User: The target is a DUF2116 family Zn-ribbon domain-containing protein from Pseudomonas.

Target sequence: MTTDNKHCVCAVCSADISGKRSDALTCSDRCRAKQSRKNKQQSVLVSIRVPLLTYTNMVIAAMKAKSNGVNEHLKSIVMEKFK

Starting antibody Fv, numbered sequentially along each chain: VH: QVQLVQSGAEVKKPGASVKLSCKASGYTFTDYIIHWVRQAPGQSLEWLGWIFPSDGDTQYSQKFQDRVTITRDTSARTSYMELSSLRSGDTAVYFCARDKHKYGSFAFHYWGKGTLVTVSS VL: DIQMTQSPDSLAVSLGERATINCKSSQSAYEENLDLYLVAWYQQKPGQPPKVLIYWGSTRASGVPDRFSASGSGTDFTLTISSLQAADVAVYYCHQLHGGIFTFGQGTKVEIK

The predicted pose of the binder on its target:
Amino acid sequence: MTTDNKHCVCAVCSADISGKRSDALTCSDRCRAKQSRKNKQQSVLVSIRVPLLTYTNMVIAAMKAKSNGVNEHLKSIVMEKFK
Amino acid sequence: QVQLVQSGAEVKKPGASVKLSCKASGYTFTDYIIHWVRQAPGQSLEWLGWIFPSDGDTQYSQKFQDRVTITRDTSARTSYMELSSLRSGDTAVYFCARDKHKYGSFAFHYWGKGTLVTVSS
Amino acid sequence: DIQMTQSPDSLAVSLGERATINCKSSQSAYEENLDLYLVAWYQQKPGQPPKVLIYWGSTRASGVPDRFSASGSGTDFTLTISSLQAADVAVYYCHQLHGGIFTFGQGTKVEIK
């Protein structure tokens, strides 16, 4: 018997799953597949403001790195730094 | 005042190499990219490549990357462009050029007067 | 390989009339964080190096008369001379930066009709 403070609902559709194994997160294979697609698409937009002169230096850095632009080059730096 | 002084005209035979110079004055040489551009008589401008003088890093046009080498000597405040395996189609005026600002308009505001290279058999 | 194609190859325009030069690129030079294009226009007269007219797509260089203007979006760019003068007889080149590579168009010769 589960305790009163454990609410077991499907992470996708909110259907009651309290009768399933304690490690269940979704009510069905369909909802499990939907959750997996959501997780793979997770991303966060980070916005910063820099002086114009700093930005044009970032363009030069992207040129030196043979990158397809500032955004691609910045992403590669961030991904490397925080991997 | 910014000046880019280029070496004198050259006459070469097919198969030879040529090394041209571009001496900079009136600014901090290591702070600005130097570009090399050529123009055959009556023809369009062709960008050959750039060099960043502080570290010597370069990028070349795909058309010329197998034959062009751009270098610099920071103590001489001079960039060099070497073109190998010359052919008659390499007859052109070769320019060096620089952007307006260290932080870039990404257009070439300063130009040398150009060096004529003639390739003839 | 980036290509810039100008049209027309040559153009004859009466004094005081509008001259329009088009340039099409195989790759966009859009710099989204500045909301502008890294495109420039040059004027070249015989025996001289090129002279910058426009940079950043539409910014007029110092000393360039108001009759020169440029616009464009995507891969299509235009230089306009609103009232052609004798001093404007020259060859005009478009130019872009993309991926660390600078590319010139083939040029457009402008003459007086």
């Amino acid at each position: 018997m589960t305790t009163d403070n454990k609410h077991c609902v499907c992470a996708v559709c909110s259907a009651d799953i309290s009768g399933k194994r304690s490690d269940a997160l979704t009510c069905s294979d369909r909802c499990r597949a939907k959750q997996s697609r959501k997780n793979k698409q997770q991303s966060v937009l980070v916005s910063i403001r820099v002086p114009l002169l700093t930005y044009t230096n970032m363009v030069i850095a992207a040129m030196k790195a043979k990158s397809n632009g500032v955004n691609e080059h910045l992403k590669s730096i961030v991904m490397e730094k925080f991997k | 005042q910014v000046q880019l002084v280029q070496s004198g005209a050259e006459v070469k035979k097919p198969g030879a190499s040529v090394k041209l110079s571009c001496k900079a004055s009136g600014y901090t040489f290591t702070d600005y990219i130097i570009h090399w551009v050529r123009q055959a008589p009556g023809q369009s401008l062709e960008w050959l490549g750039w060099i960043f003088p502080s570290d010597g890093d370069t990028q070349y046009s795909q058309k010329f990357q197998d034959r062009v080498t751009i270098t610099r000597d920071t103590s001489a405040r001079t960039s060099y462009m070497e073109l190998s395996s010359l052919r008659s189609g390499d007859t052109a005026v070769y320019f060096c050029a620089r952007d307006k600002h260290k932080y870039g308009s990404f257009a070439f505001h300063y130009w040398g007067k150009g060096t004529l290279v003639t390739v003839s058999s | 390989d980036i290509q810039m194609t100008q049209s027309p190859d040559s153009l004859a325009v009466s004094l005081g009339e509008r001259a329009t030069i088009n340039c099409k690129s195989s790759q966009s030079a859009y710099e989204e964080n500045l909301d502008l294009y890294l495109v420039a226009w040059y004027q070249q007269k015989p025996g001289q190096p090129p002279k910058v007219l426009i940079y950043w797509g539409s910014t007029r260089a110092s000393g360039v008369p108001d009759r020169f203007s440029a616009s464009g979006s995507g891969t299509d760019f235009t230089l306009t001379i609103s009232s052609l003068q004798a001093a404007d007889v020259a060859v005009y080149y478009c130019h872009q930066l993309h991926g660390g590579i600078f590319t010139f168009g083939q040029g457009t010769k402008v003459e007086i009709k």

Reply: All structures and outcomes here are computed, not measured by experiment.

User: Would you expect heavy I33Y with light L97Y and F102Y to loosen this binder's hold on the target?

Reply: Yes, the predicted hold loosens. These replacements put tyrosines in CDR-H1 and CDR-L3, but neither version docks reliably, so contacts cannot explain the loss. The starting design remains the incumbent.

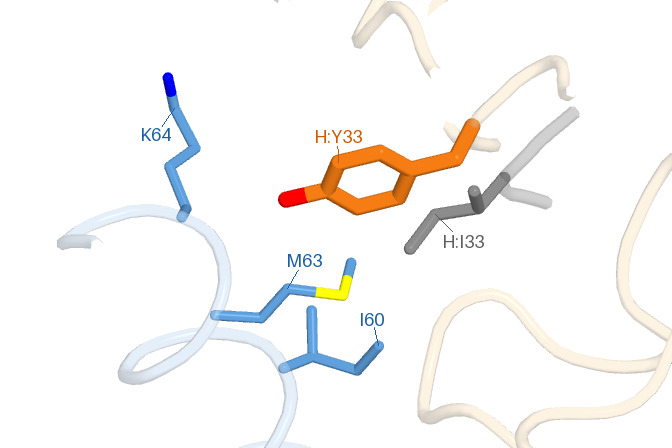
Heavy I33Y near target Ile60, Met63 and Lys64, with the old side chain gray, the new one orange and target residues blue. Each close-up shows one of several predicted models, with close polar atoms joined by dashes; the text counts only contacts that most of the models share.

User: Comment on whether heavy F106Q favours or disfavours binding.

Reply: It disfavours predicted binding and is dropped. A polar amide replaces an aromatic ring in CDR-H3, possibly removing useful hydrophobic surface, though the binder's placement is still uncertain.

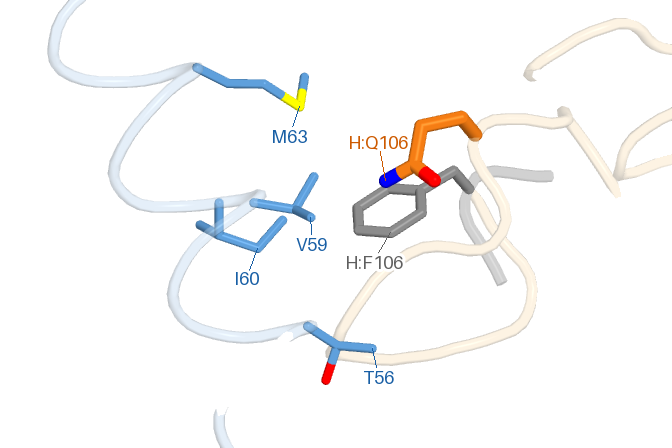
Heavy F106Q with target Thr56, Val59, Ile60 and Met63.

User: Is this binder improved by heavy I33L?

Reply: It appears so in the model, and this becomes the incumbent. The antibody now finds a credible position, with heavy Leu33 against target Ile60. Leucine branches further from the backbone than isoleucine, which may fit this helical surface better.

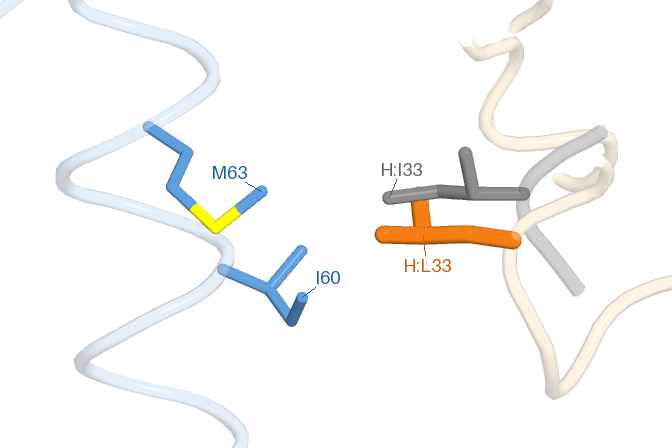
Heavy I33L with target Ile60 and Met63.

User: Does light L97V strengthen or weaken the complex?

Reply: It greatly weakens the predicted complex and is discarded. Light Leu97 rests against target Met63, whereas with valine the binder no longer docks convincingly. The shorter side chain may fail to reach the methionine.

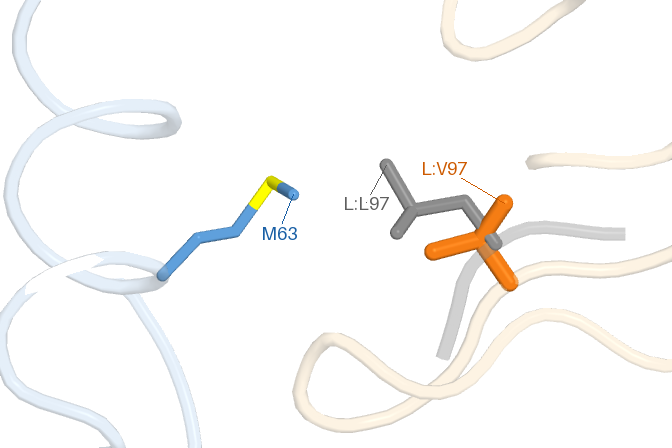
Light L97V with target Met63.

User: Would ordering light L34M give me a better binder than I have now?

Reply: No, a worse one is predicted, so leucine stays. Either residue lies against target Tyr55, but the heavy chain's contacts shift. Its Leu33 and His101 leave target Ile60, and His101 loses a backbone hydrogen bond to target Thr56. New contacts from heavy Tyr103 and Phe106 apparently do not compensate.

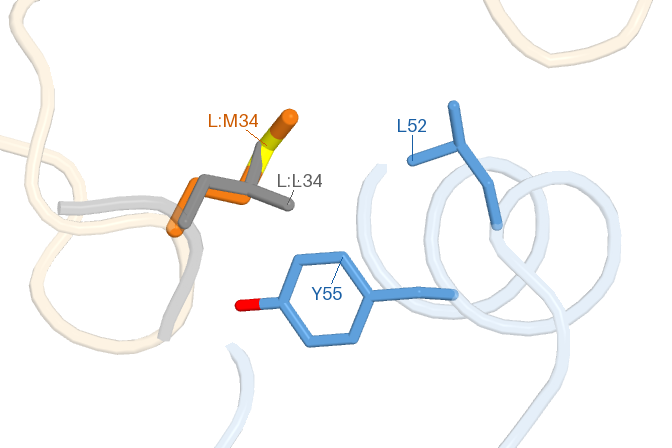
Light L34M with target Leu52 and Tyr55.

User: Would you expect light E31M with N33Y to loosen the hold?

Reply: Yes, the modelled hold loosens sharply, and the incumbent stands. In CDR-L1, Glu31 and Asn33 both hydrogen-bond to target Tyr55, and Asn33 also bonds to target Asn71. The variant has no dependable placement, perhaps because this polar network is disrupted, though neither replacement can be blamed separately.

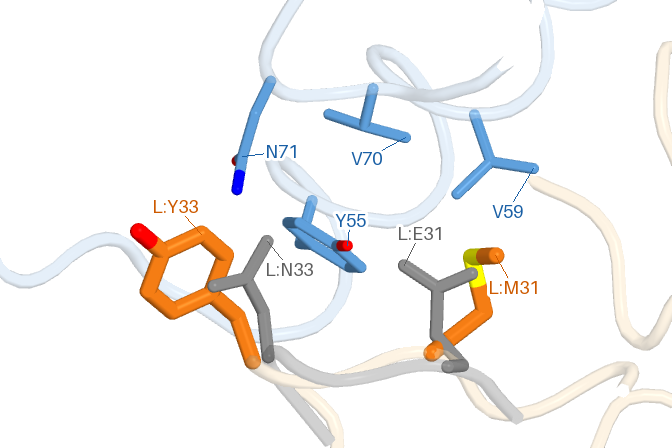
Light E31M and N33Y with target Tyr55, Val59, Val70 and Asn71.

User: Comment on whether heavy K100R, H101R and K102E together favour binding.

Reply: They strongly favour predicted binding, and all are carried forward. Heavy His101 touches target Ile60 and makes a backbone hydrogen bond to target Thr56. The longer Arg101 lies against both and hydrogen-bonds to target Thr56 and Asn57. Heavy position 100 makes no lasting contact either way, and Glu102 only grazes target Leu53, where lysine sat more closely.

Heavy Phe52 also takes over from Leu33 at target Ile60, and heavy Phe106 meets target Thr56. Arginine's reach is a plausible contributor, but this step does not isolate it.

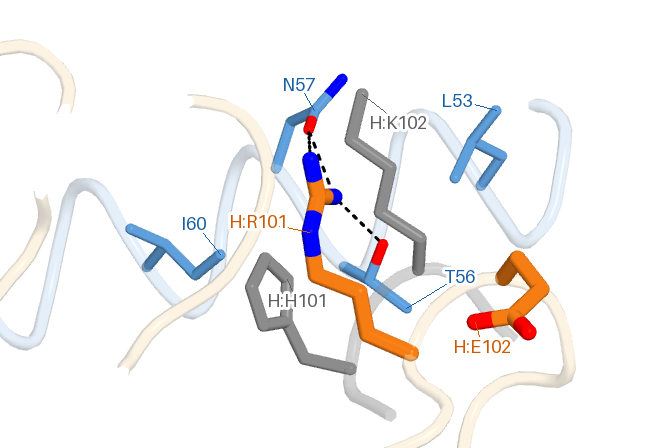
Heavy H101R and K102E with target Leu53, Thr56, Asn57 and Ile60.

User: Is the binder improved by light E31D with A61V?

Reply: It appears so computationally, and both join the incumbent. Light Asp31 keeps glutamate's hydrogen bond and packing with target Tyr55, while light Glu32 gains packing against target Asn71. The shorter acid may settle the loop, but light position 61 could matter too, despite having no consistent target contact before or after.

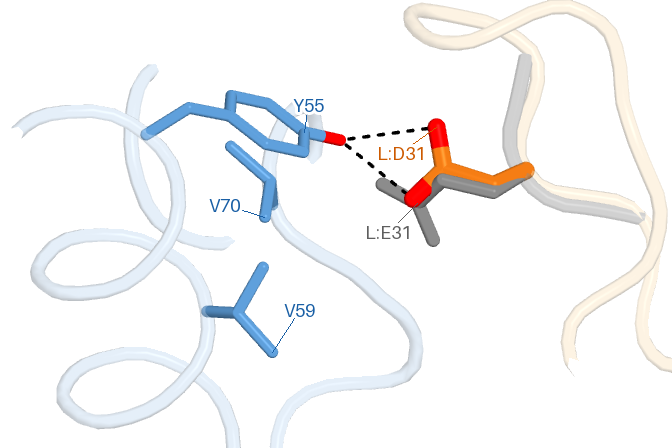
Light E31D with target Tyr55, Val59 and Val70.

User: Do heavy R101L and E102D with light G100S strengthen or weaken the complex?

Reply: Neither, by prediction, so they are not adopted. Heavy Leu101 gives up arginine's contacts, and Asp102 still only brushes target Leu53. However, light Ser100 sits closer to target Met63 than glycine did, heavy Tyr103 meets target Leu52, and the heavy Gly104 backbone bonds to target Thr56. These gains may offset the loss, so arginine seems dispensable in this setting.

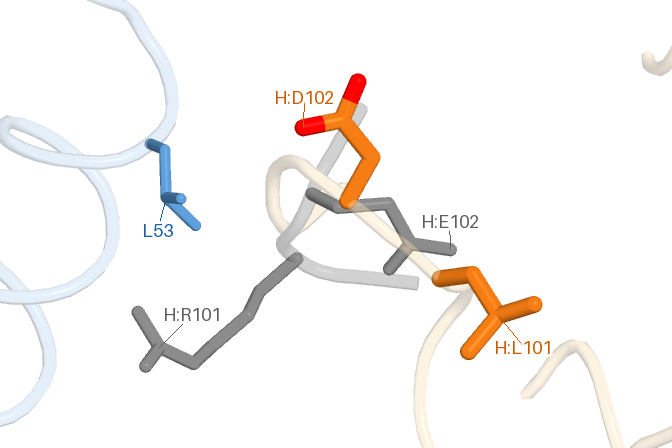
Heavy R101L and E102D near target Leu53, with the old binder overlaid on the new pose.

User: Would ordering heavy G104P with light E32D and D35P give me a better binder?

Reply: No, the prediction is a worse one, and the incumbent stays. Heavy Pro104 presses on target Thr56, which glycine only skimmed, but heavy Arg101 loses its hydrogen bonds to target Thr56 and Asn57. Light Asp32 loses glutamate's hold on target Asn71, probably through shorter reach. Light position 35 stays off the interface, although either proline could constrain its loop.

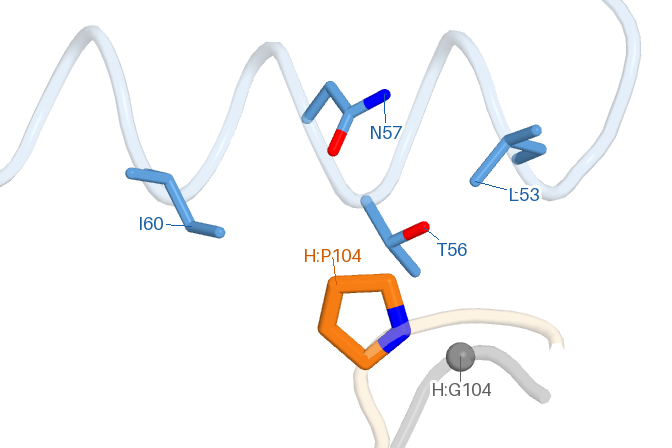
Heavy G104P near target Leu53, Thr56, Asn57 and Ile60, with the old binder overlaid on the new pose.

User: Would you expect heavy W50E and D55P with light E32D to loosen the hold?

Reply: Yes, the computed hold is far looser, so none is kept. In CDR-H2, Trp50 covers target Met63 and Lys64, whereas glutamate scarcely reaches the methionine. Heavy Pro55 cannot form aspartate's salt bridge to target Lys64. Light Asp32 again misses target Asn71, and heavy Arg101 again loses its hydrogen bonds. Any of these losses may contribute.

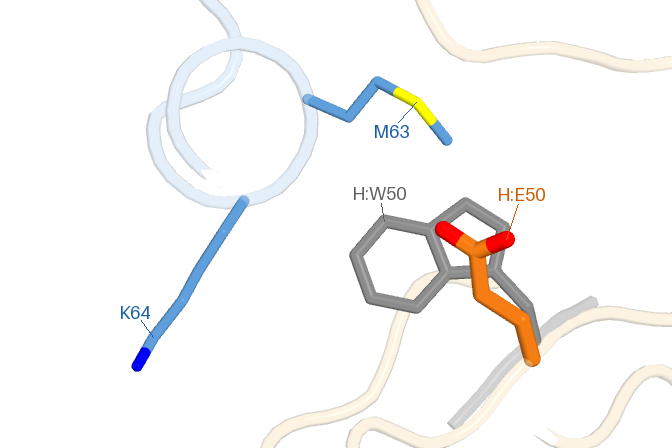
Heavy W50E with target Met63 and Lys64.

User: Comment on whether light D31E with N33Q favours binding.

Reply: The pair disfavours predicted binding and is set aside. Light Glu31 retains the contacts with target Tyr55. Light Gln33 still bonds to target Asn71 but loses asparagine's hydrogen bond to the tyrosine, and light Glu32 packs less closely. The longer side chains may spoil the loop's spacing.

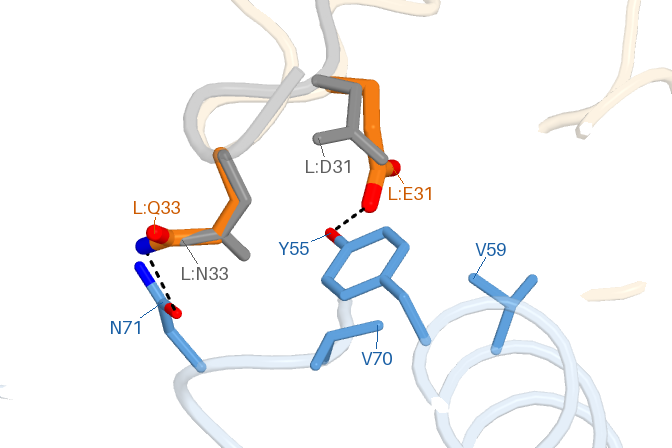
Light N33Q and D31E with target Tyr55, Val59, Val70 and Asn71.

User: Is the binder improved by light E32H with N33L?

Reply: It appears not; predicted binding worsens greatly, and the incumbent remains. Light His32 touches target Asn71, and light Leu33 touches target Tyr55, Val70 and Asn71, but both positions lose their hydrogen bonds. Light Asp31 also loses packing on target Tyr55, and light Trp56 on target Leu52. Nonpolar contact seems a poor substitute for polar pairing here.

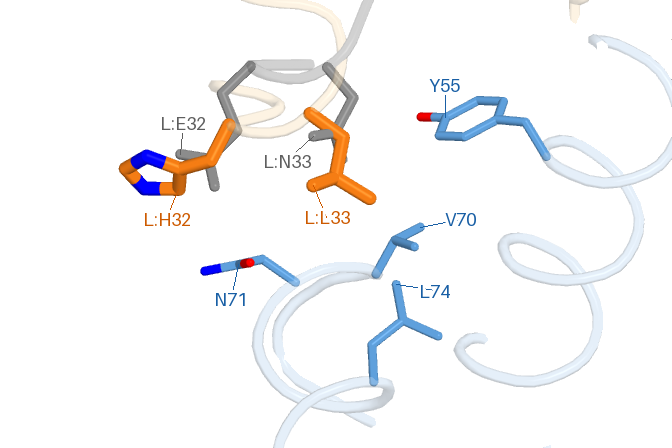
Light N33L and E32H with target Tyr55, Val70, Asn71 and Leu74.

User: Do heavy R101K and light I101T strengthen or weaken the complex?

Reply: They do neither in the model and are not retained. Heavy Lys101, also long and basic, preserves much of arginine's role: it touches target Ile60 and bonds to target Asn57 and, through a backbone hydrogen bond, Thr56. Heavy Asp57 gains a salt bridge to target Lys64, while light Glu32 loses some packing. Light position 101 has no regular target contact with either residue.

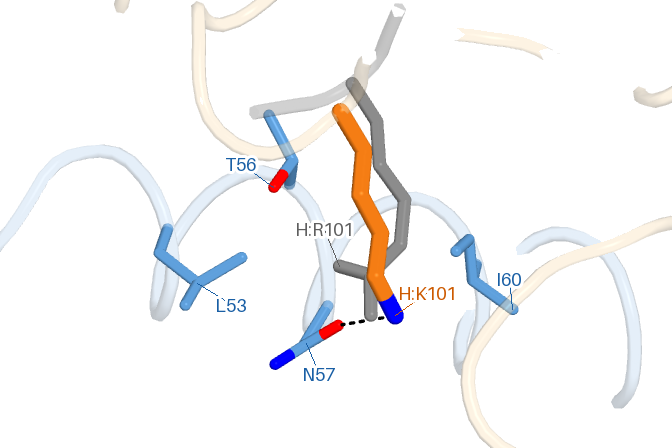
Heavy R101K with target Leu53, Thr56, Asn57 and Ile60.

User: Would ordering heavy F52I give me a better binder?

Reply: No, an equivalent one is predicted, so phenylalanine stays. Isoleucine keeps the contact with target Lys64 but leaves target Ile60, and heavy Trp50 slips off the lysine. Heavy Leu33 returns to target Ile60, which may compensate.

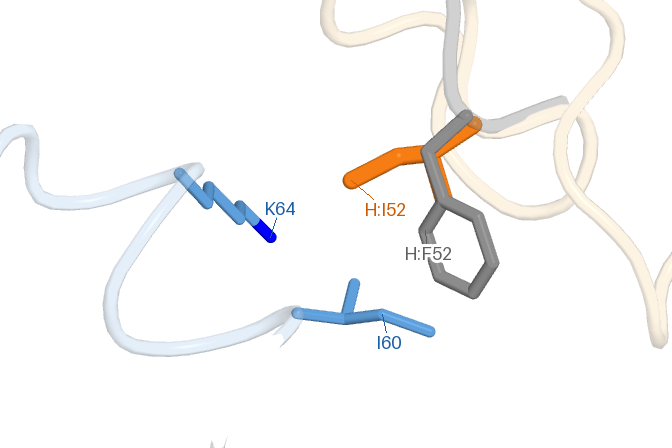
Heavy F52I with target Ile60 and Lys64.

User: Would you expect heavy D55E to loosen the hold?

Reply: No, the predicted hold is about unchanged, as is the incumbent. Either acid forms the salt bridge to target Lys64, suggesting that charge matters more than length. Heavy Thr58 and Gln59 gain contacts with target Lys66, while light Leu97 leaves target Met63.

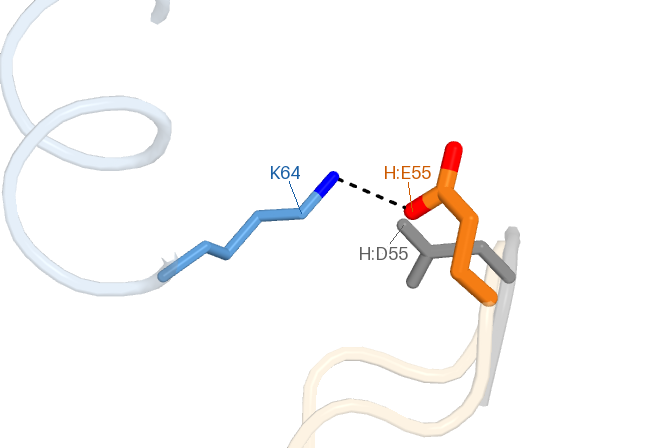
Heavy D55E with target Lys64.

User: Comment on whether heavy D57E favours or disfavours binding.

Reply: It does neither in the predictions, so aspartate stays. Both acids lie against target Lys64, and the extra methylene adds no new contact.

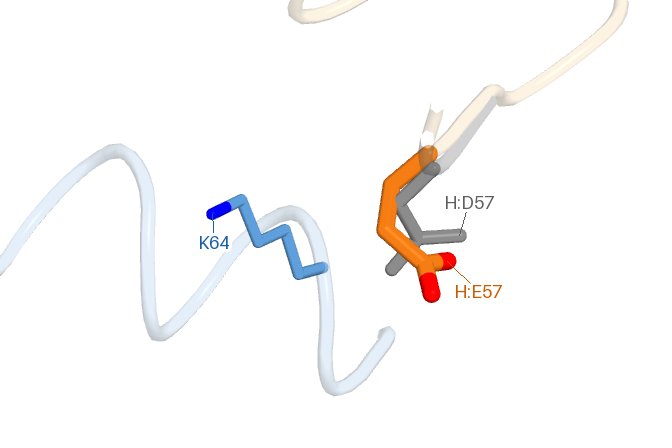
Heavy D57E with target Lys64.

User: Which design is best overall?

Reply: The incumbent carrying heavy I33L, K100R, H101R and K102E with light E31D and A61V. It is predicted to bind far better than the start, though confidence in its interface is only moderate.

Its sequence: VH: QVQLVQSGAEVKKPGASVKLSCKASGYTFTDYLIHWVRQAPGQSLEWLGWIFPSDGDTQYSQKFQDRVTITRDTSARTSYMELSSLRSGDTAVYFCARDRREYGSFAFHYWGKGTLVTVSS VL: DIQMTQSPDSLAVSLGERATINCKSSQSAYDENLDLYLVAWYQQKPGQPPKVLIYWGSTRVSGVPDRFSASGSGTDFTLTISSLQAADVAVYYCHQLHGGIFTFGQGTKVEIK

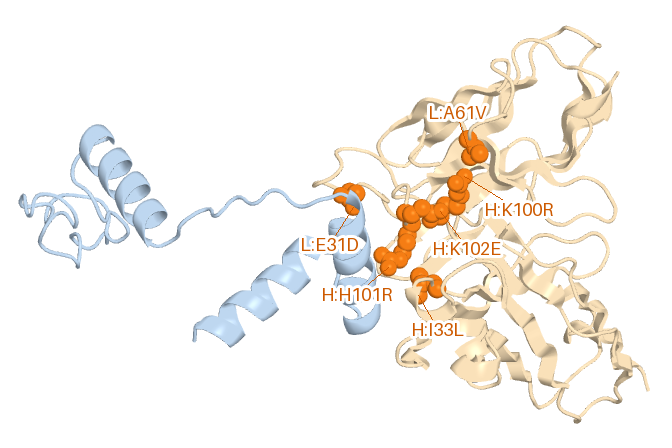
The whole final complex, with the target pale blue, the binder pale orange and side chains that differ from the start as orange spheres.

User: What does this target want from a binder?

Reply: The predictions favour hydrophobic cover along its helix. Heavy Phe106 meets target Thr56, Val59 and Ile60, while heavy Trp50 and light Leu97 and Phe102 surround target Met63. Light Trp56 covers target Leu52, and light Leu34 meets target Tyr55. Leucine is favoured at heavy 33, and phenylalanine or isoleucine serves at heavy 52.

Around that surface, they favour well-spaced polar groups: light Asp31, Glu32 and Asn33 for target Tyr55 and Asn71, and either acid at heavy 55 and 57 beside target Lys64. Arginine or lysine at heavy 101 reaches target Thr56 and Asn57, though other contacts can apparently substitute.

They disfavour valine at light 97, methionine at light 34 and glutamine at heavy 106. Combinations that replace light Asn33 or Glu32, introduce loop prolines, or remove heavy Trp50 and the acid at heavy 55 also fare worse, although the blame within each is unresolved.